# An antibody Fv against a response regulator from Eggerthellaceae

The binder covers a largely helical surface of an Eggerthellaceae response regulator transcription factor, possibly one domain of the full protein. Here a hydrophobic patch lies beside charged and polar side chains, with loops at the edges. All structures and binding effects below are computed, and none has been measured.

Target sequence: MSAWKNLSLRRAEPPTQGGQSLETFIDQNLVAYGAARQLSKREAEVLRLVLLGKDNQNIATAMHLAPSTVKVHMHHILQKAERSNRKELIQDFWEFS

Starting design: VH: QVQLVQSGAEVKKPGSSVKVSCKASGGFIKYLTVSWVRQAPGQGLEWMGWIRPLFESINYAQKFQGRVIITADESSNTAYMELNSLKSEDTAVYYCAKLKLYFGRRRSRRDIPVFEIWGQGTMVTVSS VL: DIVLTQTPLSLPVSLGDQASISCRSSQSLVDSNGNNFLHWYLQKPGQSPKLLIYKASNRASGVPDRFSGSGSGTDFTLKISRVEAEDLGVYFCSQSLDWSPFTFGAGTKLELK

Predicted starting complex, target first:
């Protein structure tokens, strides 16, 4: 992989598109995605926070769950989406949408 | 609906460089796979490379390795393609395109990329 | 590189004719799951290419049902049952089995007699 150090990606929040936030775009598609991948209600809630950039500890705090419970939900989400890791899961959502 | 809008036409001298922009709307560049494809006058399509910002991943066609630089800027929601050391043979319309990945079925989940949405094209003319 | 050979390169038609365009691949484009990595694009005069058919036989959104794709492996066909004026332009097949590089056929120009 040659040119990585020439990559000009910045670590900033994505801009708003058409006056809508990232959260709005996620919420518009999450129900359909969850149904298509047969996610439980709790799994969809975990996924929403993943798509918003939250790590497992932040998700656990936000949902009042143990971190180990969040890891179990992530494992199940990954199995149902047939994806191997968090980035692939995020990509799967946006390609579905 | 994602749309891709490219920068305007350019006239360049041999040996110079060009940087073409591709602004996304209706979606977020971070989550797109953006390809660059060119078309010389009266000729077919030639793939140049792609960028996947989410994966921090870039891939260049071997023909252009060392001359092409593809980047993305999340804050402006824009991808760029820079082609260096221009020659008259580089005269072409340059397109950006969003790939859509279709999932294969069964245990062998192989993604099937398709050029779903294309920018309007940017004419680059290289002449002395 | 996977080479895609389109025939014919020029296809003169009258409006209302049926048209048939062939794309032959130097390598099989079907995977072990039966997915074909062959797609069709239409480039109308003065416009960018637009997706027409994906995975050999699936019409993209908004594509009229007079367009159909068929074939598997190395031999693929695009058919237009009744050519309309808006169908004129250059048709390209493309493969995405090998990503380095993605390759395209040379194009078939559909034009009036």
């Amino acid at each position: 992989m040659s040119a990585w150090k020439n990559l000009s990606l910045r670590r900033a929040e994505p801009p708003t598109q058409g006056g809508q936030s990232l959260e709005t775009f996620i919420d518009q598609n999450l129900v359909a995605y969850g149904a298509a991948r047969q996610l439980s209600k709790r799994e969809a809630e975990v996924l929403r926070l993943v798509l918003l950039g939250k790590d497992n500890q932040n998700i656990a705090t936000a949902m009042h769950l143990a971190p180990s419970t969040v890891k179990v939900h992530m494992h199940h989400i990954l199995q149902k989406a047939e994806r191997s890791n968090r980035k692939e899961l995020i990509q799967d959502f946006w390609e579905f949408s | 609906q994602v749309q891709l809008v490219q920068s305007g036409a350019e006239v360049k001298k041999p040996g110079s460089s060009v940087k073409v922009s591709c602004k996304a709307s209706g979606g977020f560049i971070k989550y797109l796979t953006v390809s660059w494809v060119r078309q010389a006058p009266g000729q077919g399509l030639e793939w140049m490379g792609w960028i996947r910002p989410l994966f921090e991943s870039i891939n260049y066609a071997q023909k252009f390795q060392g001359r092409v630089i593809i980047t993305a800027d999340e804050s402006s929601n824009t991808a760029y393609m820079e082609l260096n050391s221009l020659k008259s043979e580089d005269t072409a319309v340059y397109y950006c395109a969003k790939l859509k990945l279709y999932f294969g079925r069964r245990r062998s989940r192989r993604d099937i990329p398709v050029f779903e949405i294309w920018g309007q094209g940017t004419m680059v003319t290289v002449s002395s | 590189d996977i080479v895609l050979t389109q025939t014919p390169l020029s296809l003169p038609v009258s409006l209302g004719d049926q048209a048939s365009i062939s794309c032959r691949s130097s390598q099989s484009l079907v995977d072990s799951n039966g997915n074909n990595f062959l797609h069709w694009y239409l480039q109308k005069p003065g416009q960018s290419p637009k997706l027409l058919i994906y995975k050999a036989s699936n019409r993209a959104s908004g594509v009229p049902d007079r367009f159909s794709g068929s074939g598997s492996g190395t031999d693929f066909t695009l058919k237009i049952s009744r050519v309309e004026a808006e169908d004129l332009g250059v048709y390209f097949c493309s493969q995405s089995l090998d990503w380095s590089p993605f390759t395209f056929g040379a194009g078939t120009k559909l034009e009036l007699k």

HC and LC denote the heavy and light chains, numbered sequentially rather than by an antibody scheme. Binder residues carry a chain label, and unlabelled residues belong to the target. The starting contacts come from HC, with none noted for LC. Each mutant is built on and compared with the working design, the best one up to that point.

## CDR-H1 and CDR-H3

What happens when HC G27K, Y31G and F103L are combined?

Prediction: The combination is expected to hurt. HC Lys27 hydrogen-bonds to the Ser97 backbone, but HC Gly31 loses the tyrosine's contact with Ile90 and only grazes Trp94. HC Leu103 keeps Arg83 while exchanging Asp92 for Glu95, and the binder shifts. Removing the ring at HC 31 may be costly, though this mutant cannot separate the substitutions.

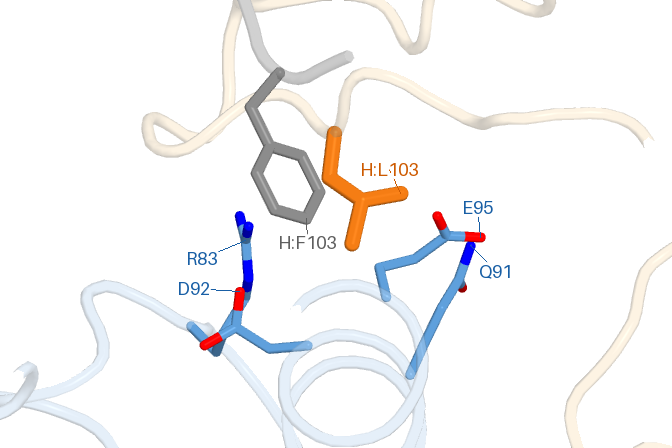
HC F103L near Arg83, Gln91, Asp92 and Glu95, with the old binder overlaid on the new pose, the old side chain gray, the new one orange and target residues blue. Throughout, dashed lines are the polar contacts of just the one model drawn; some don't hold up in repeat predictions, and the text doesn't count them.

How does HC L101I fare?

Prediction: Computed binding is about the same. HC Leu101 only brushes Gln91 and Glu95, whereas isoleucine rests against Glu95 and forms a backbone hydrogen bond with it. The binder moves, bringing HC Phe103 against both residues, but these gains yield no clear advantage. Leucine stays.

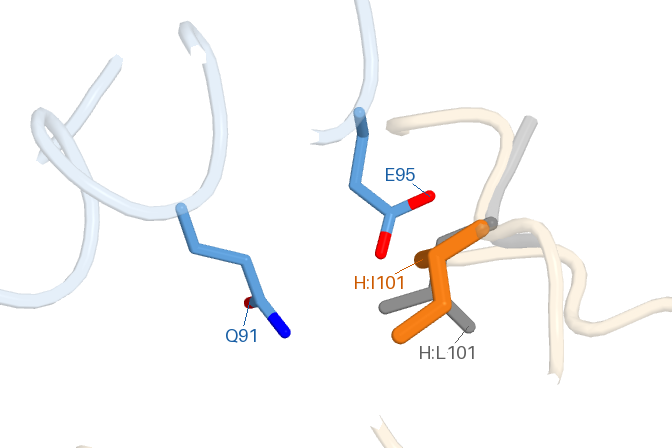
HC L101I beside Gln91 and Glu95.

What does HC D111W do?

Prediction: It is computed to be favorable and enters the working design. The aspartate's salt bridge with Arg83 gives way to a tryptophan that lies against Arg83, Gln91, Asp92 and Glu95 and hydrogen-bonds to Glu88. As the binder resettles, HC Tyr31 gains a backbone hydrogen bond to Gln91, and HC Leu101 also meets that residue. Broad coverage probably outweighs the ion pair, and removing a negative charge near acidic residues may contribute.

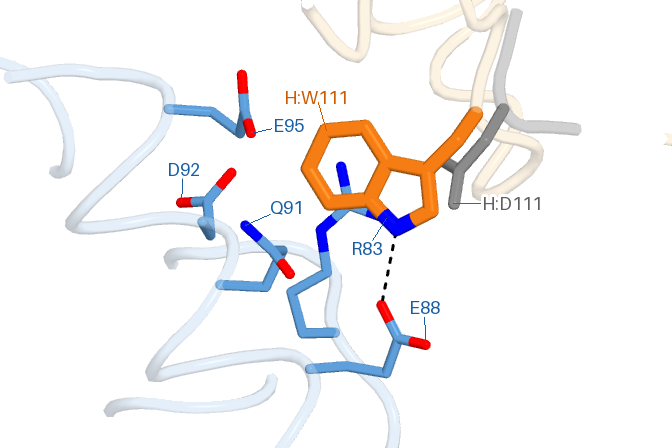
HC D111W with Arg83, Glu88, Gln91, Asp92 and Glu95, the old binder overlaid on the new pose.

## Side chains around Trp94 and Glu95

Does HC F28W alter the outlook?

Prediction: Little change in binding is expected, and the substitution is set aside. Tryptophan keeps the phenylalanine's contacts with Gln17, Leu22, Phe25 and Trp94, adds Pro14 and Ser21, and hydrogen-bonds to the Pro15 backbone. However, the binder shifts and HC Leu54 leaves Gln91, which may offset the gain.

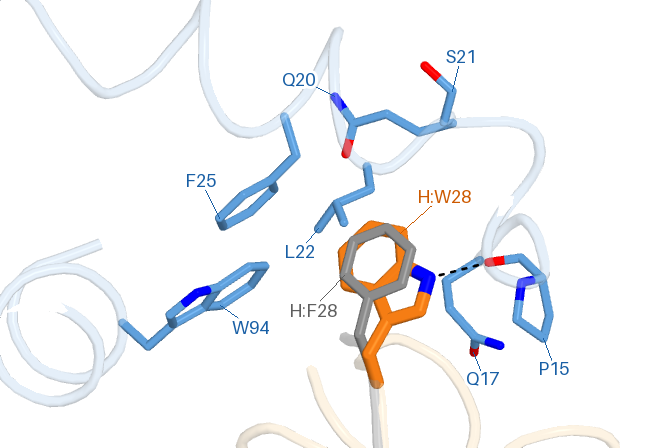
HC F28W among Pro15, Gln17, Gln20, Ser21, Leu22, Phe25 and Trp94.

What follows from HC Y31F?

Prediction: The computed effect is neutral, so tyrosine remains. Phenylalanine preserves the contacts with Ile90 and Trp94 and the backbone hydrogen bond to Gln91, although HC Leu54 loses Gln91. The hydroxyl appears dispensable on this hydrophobic patch.

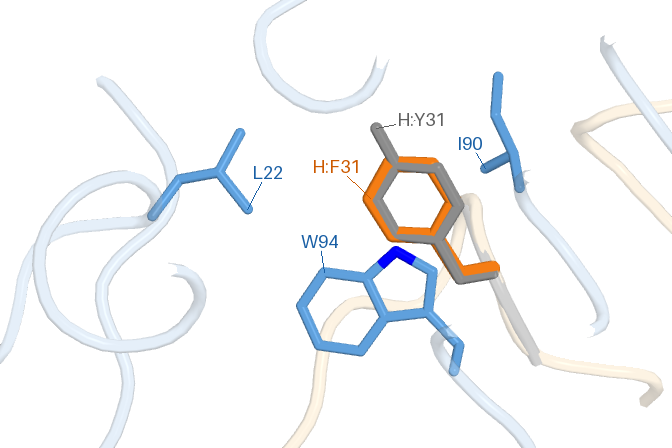
HC Y31F near Leu22, Ile90 and Trp94, with the old binder overlaid on the new pose.

What is the effect of HC L101F?

Prediction: This mutant is computed to be strongly unfavorable. Phenylalanine still touches Glu95 but loses the leucine's backbone hydrogen bond there and its contact with Gln91. The binder moves, breaking the HC Lys100 salt bridge with Glu95 and the hydrogen bonds from HC Tyr31 to Gln91 and HC Trp111 to Glu88. The ring may be too bulky for a site that accepts leucine or isoleucine.

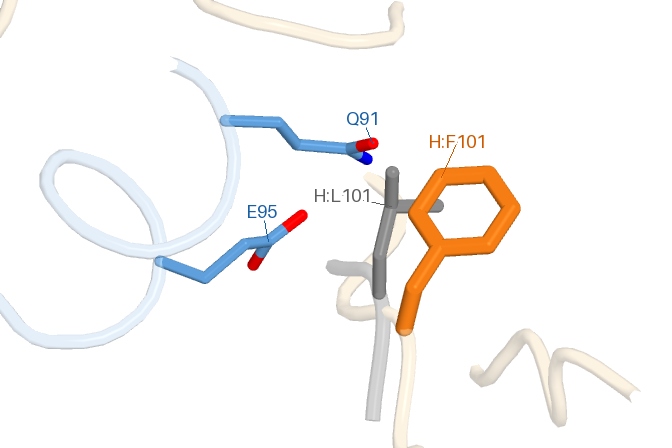
HC L101F beside Gln91 and Glu95.

How does the interface respond to HC F28I?

Prediction: Binding is expected to suffer greatly. Isoleucine touches Pro15 and Trp94 but gives up the phenylalanine's contacts with Gln17, Leu22 and Phe25. Hydrophobicity alone seems insufficient, probably because a short, branched side chain cannot span the patch.

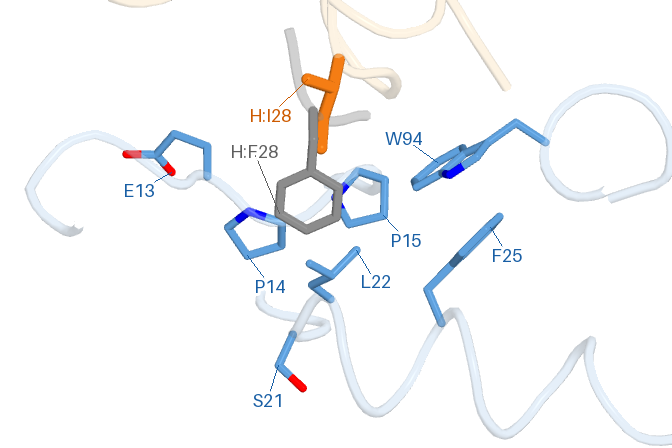
HC F28I with Glu13, Pro14, Pro15, Ser21, Leu22, Phe25 and Trp94.

## The helix carrying Gln91

What comes of HC F55L in CDR-H2?

Prediction: The substitution is expected to hurt badly. Leucine retains Lys87 and Glu88 but loses the ring's contact with Gln91. In the altered pose, HC Thr33 and HC Arg52 bond with Glu95, while HC Lys100 loses its hydrogen bond and salt bridge there. The ring may help hold the binder in register along this helix.

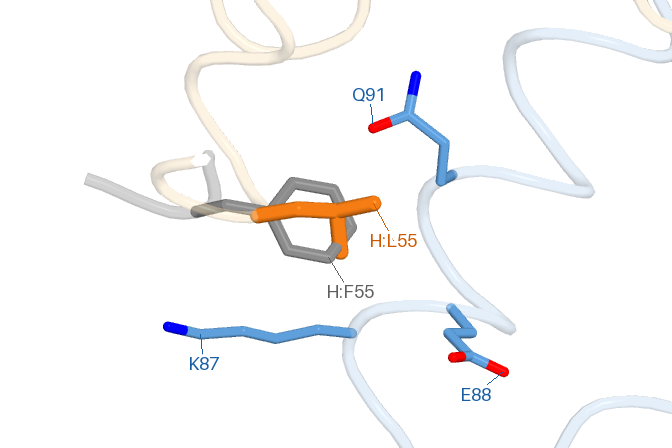
HC F55L against Lys87, Glu88 and Gln91.

And HC T33Q in CDR-H1?

Prediction: It is computed to be highly unfavorable. Threonine hardly reaches Gln91, while glutamine hydrogen-bonds to it. Yet the binder is displaced, and the bonds from HC Tyr31 to Gln91 and HC Trp111 to Glu88 disappear. The longer side chain seems to gain its bond at its neighbors' expense.

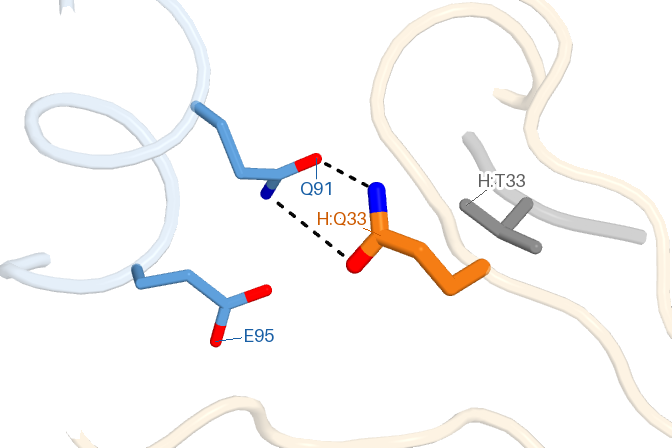
HC T33Q near Gln91 and Glu95.

Does HC L99N in CDR-H3 matter?

Prediction: It is expected to hurt. Both leucine and asparagine merely skim Glu95, so direct contacts do not explain the result. The binder shifts and again loses the HC Tyr31 and HC Trp111 hydrogen bonds, hinting that leucine supports the loop's shape.

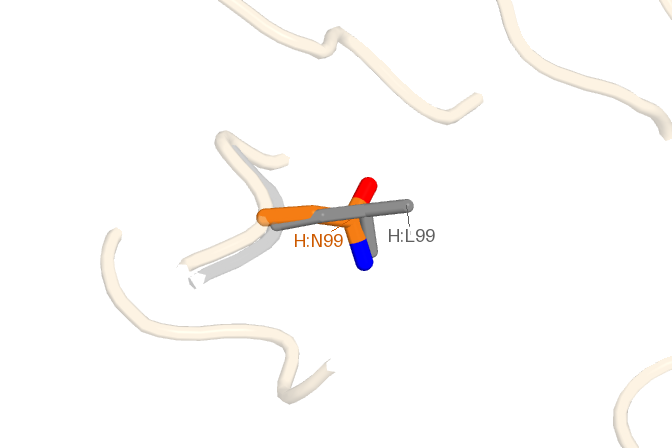
HC L99N, with no target residue close enough to be drawn.

## CDR-H1 and the neighboring loops

Where does HC G27R lead?

Prediction: This substitution is expected to help, and the working design adopts it. Glycine only grazes Gln17, whereas arginine hydrogen-bonds to the backbones of Trp94 and Ser97. Its length and hydrogen-bond donors plausibly suit the carbonyls at the helix end. The binder adjusts, bringing HC Ile51 and HC Ile58 onto Trp4 and taking HC Phe28 off Trp94.

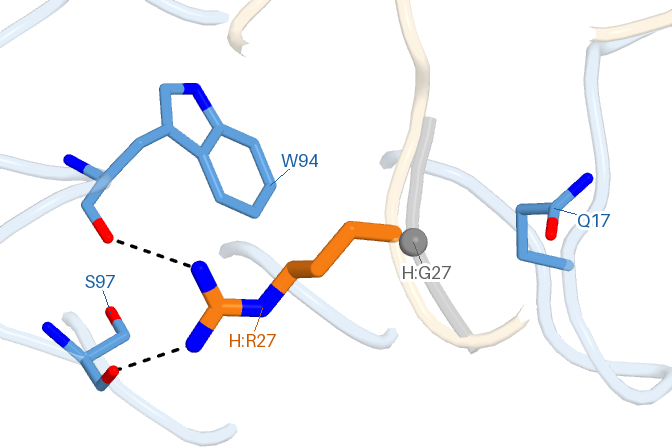
HC G27R near Gln17, Trp94 and Ser97, with the old binder overlaid on the new pose.

What do HC F28Y, Y31V and F103V do together?

Prediction: The set is computed to be unfavorable. HC Tyr28 hydrogen-bonds to the Pro15 backbone but loses Thr16, Gln17 and Phe25. HC Val31 keeps Trp94 and the Gln91 bond but not Ile90. HC Val103 gives up the phenylalanine's contact with Glu82 and scarcely reaches Arg83. Thinner packing is a plausible cause, though no single substitution can be blamed.

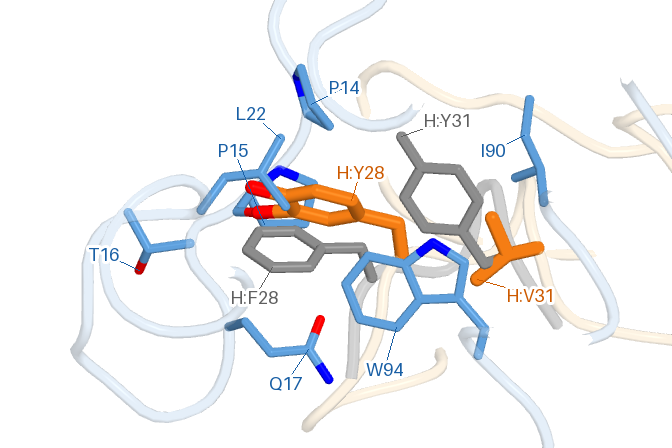
HC F28Y and Y31V with Pro14, Pro15, Thr16, Gln17, Leu22, Ile90 and Trp94.

How about HC R27T, F55Q and L101A?

Prediction: Together they are expected to hurt severely. HC Thr27 lacks the arginine's bonds to Trp94 and Ser97, HC Gln55 keeps Gln91 but loses Lys87 and Glu88, and HC Ala101 retains a backbone bond to Glu95 without the leucine's packing. The binder also moves. With several sites changed, each one's share is unknown.

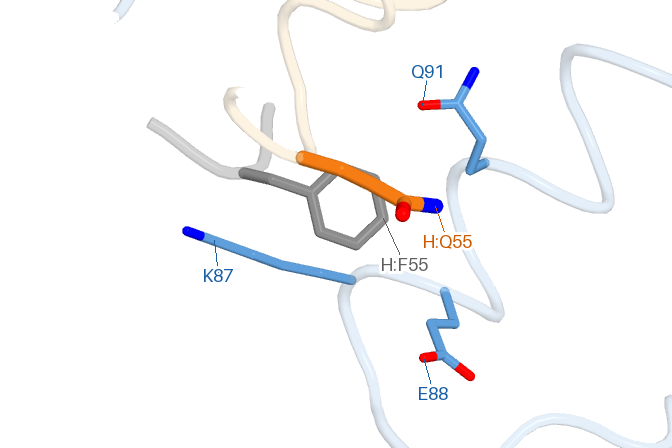
HC F55Q near Lys87, Glu88 and Gln91.

What does HC Y31A bring?

Prediction: The computed effect is strongly unfavorable. Alanine still touches Trp94 but loses Ile90 and the backbone hydrogen bond to Gln91, and HC Phe28 comes away from Phe25. Glycine and valine also lack the Ile90 contact, while phenylalanine keeps it, suggesting that a ring is needed to bridge Ile90 and Trp94.

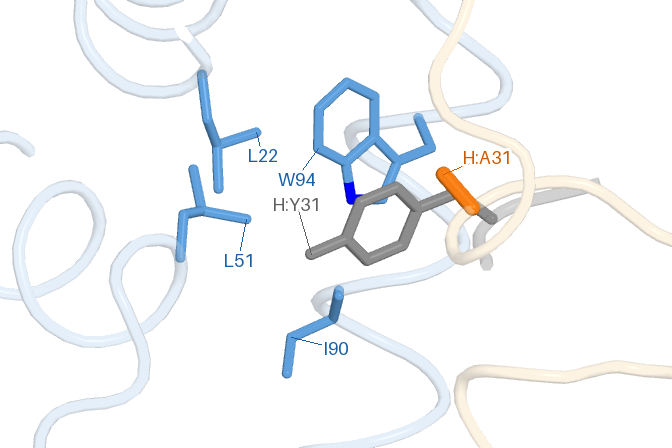
HC Y31A with Leu22, Leu51, Ile90 and Trp94.

## CDR-H3 near Glu95 and Glu82

What is the consequence of HC K100Q?

Prediction: Binding is expected to weaken. Lysine forms a salt bridge with Glu95 and a hydrogen bond to its backbone, whereas neutral glutamine offers only hydrogen bonding. A positive charge appears valuable opposite this glutamate.

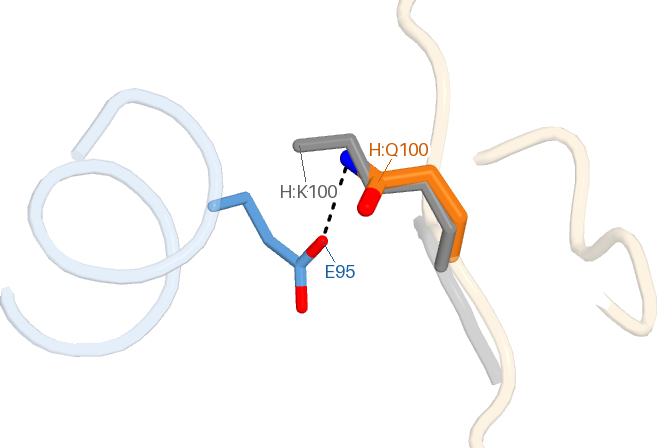
HC K100Q facing Glu95.

How does HC R106P compare?

Prediction: It is computed to make little difference and is not retained. Arginine and proline both make only glancing contact with Glu82. HC Arg107 gains a backbone hydrogen bond to Glu82, while HC Ile51 and HC Ile58 leave Trp4. This peripheral position seems tolerant.

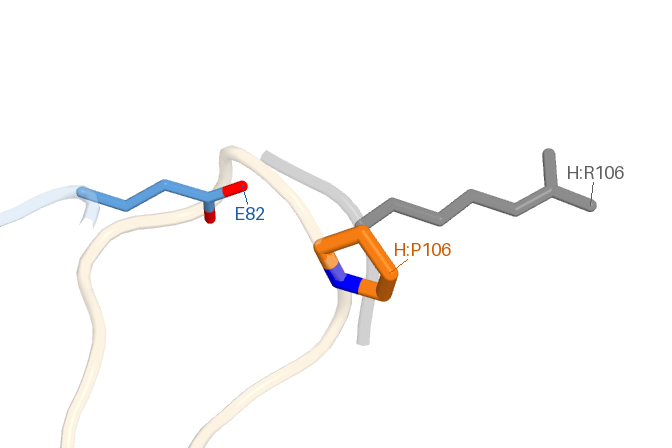
HC R106P near Glu82.

## Positions across the heavy-chain loops

What results from HC F28H, F55N and E56F?

Prediction: The mutant is computed to be very unfavorable. It has no reliably modelled binding arrangement, so new contacts cannot be described. It replaces the phenylalanines covering the Leu22 patch and the Lys87 stretch with more polar residues, and changes the glutamate beside Trp4. Losing both rings may be responsible, but that is uncertain.

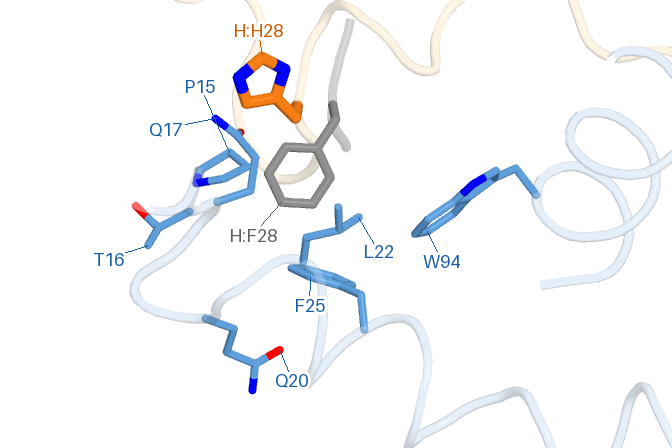
HC F28H with Pro15, Thr16, Gln17, Gln20, Leu22, Phe25 and Trp94, the mutant overlaid on the earlier design's pose.

What happens with HC F28W, Y31F and R107P?

Prediction: The combination is expected to help and becomes the working design. Compared with phenylalanine, HC Trp28 adds Gln20, Ser21 and Trp94 and hydrogen-bonds to the Pro15 backbone. HC Phe31 preserves the tyrosine's contacts, and neither arginine nor proline at HC 107 touches the target consistently. HC Arg27 settles against Phe25 and Trp94, and HC Arg106 forms a salt bridge with Glu82. F28W and Y31F are each neutral alone in an earlier design, and R107P is untested alone, so the credit belongs to the set.

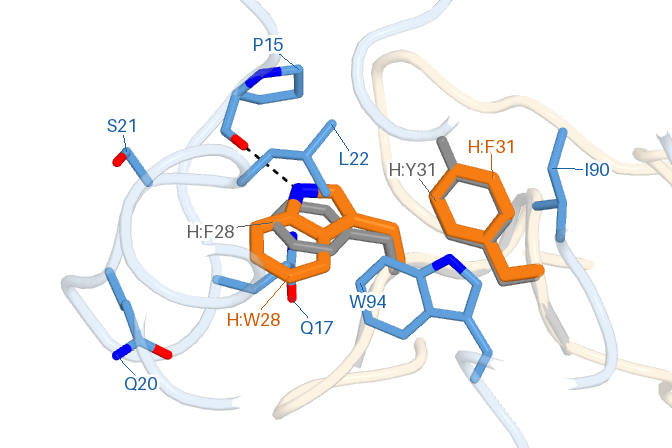
HC F28W and Y31F among Pro15, Gln17, Gln20, Ser21, Leu22, Ile90 and Trp94.

## The whole interface

The best design overall carries HC G27R, F28W, Y31F, R107P and D111W, with LC unchanged. It is predicted to bind far better than the start, and its interface is modelled with confidence.

Final design: VH: QVQLVQSGAEVKKPGSSVKVSCKASGRWIKFLTVSWVRQAPGQGLEWMGWIRPLFESINYAQKFQGRVIITADESSNTAYMELNSLKSEDTAVYYCAKLKLYFGRRPSRRWIPVFEIWGQGTMVTVSS VL: DIVLTQTPLSLPVSLGDQASISCRSSQSLVDSNGNNFLHWYLQKPGQSPKLLIYKASNRASGVPDRFSGSGSGTDFTLKISRVEAEDLGVYFCSQSLDWSPFTFGAGTKLELK

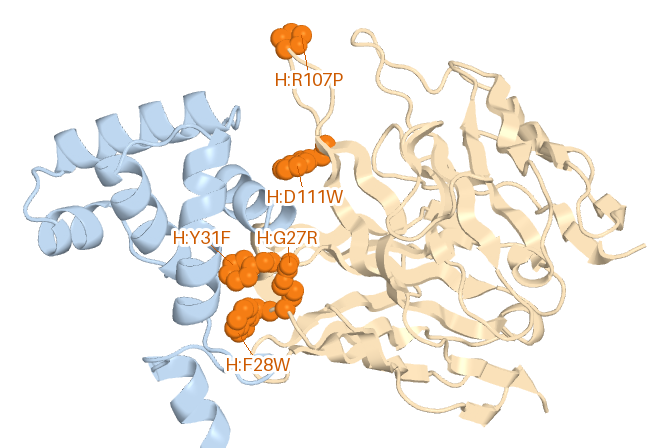
The final complex, with the target pale blue, the binder pale orange and side chains that differ from the start shown as orange spheres.

The predictions favor aromatic coverage of both hydrophobic and polar parts of this target. Tryptophan or phenylalanine at HC 28 covers Leu22 and Phe25, while phenylalanine or tyrosine at HC 31 bridges Ile90 and Trp94. Phenylalanine at HC 55 spans Lys87, Glu88 and Gln91, and tryptophan at HC 111 lies across Arg83, Gln91, Asp92 and Glu95 while bonding to Glu88.

Around these rings, the predictions favor arginine at HC 27 reaching the Ser97 backbone, lysine at HC 100 pairing with Glu95, and leucine or isoleucine at HC 101. They argue against smaller aliphatic residues at HC 28, 31 and 55, a ring at HC 101, and loss of the charge at HC 100. Glutamine at HC 33 and asparagine at HC 99 are also disfavored, and both disturb the hydrogen bonds to Gln91 and Glu88 that the best design preserves.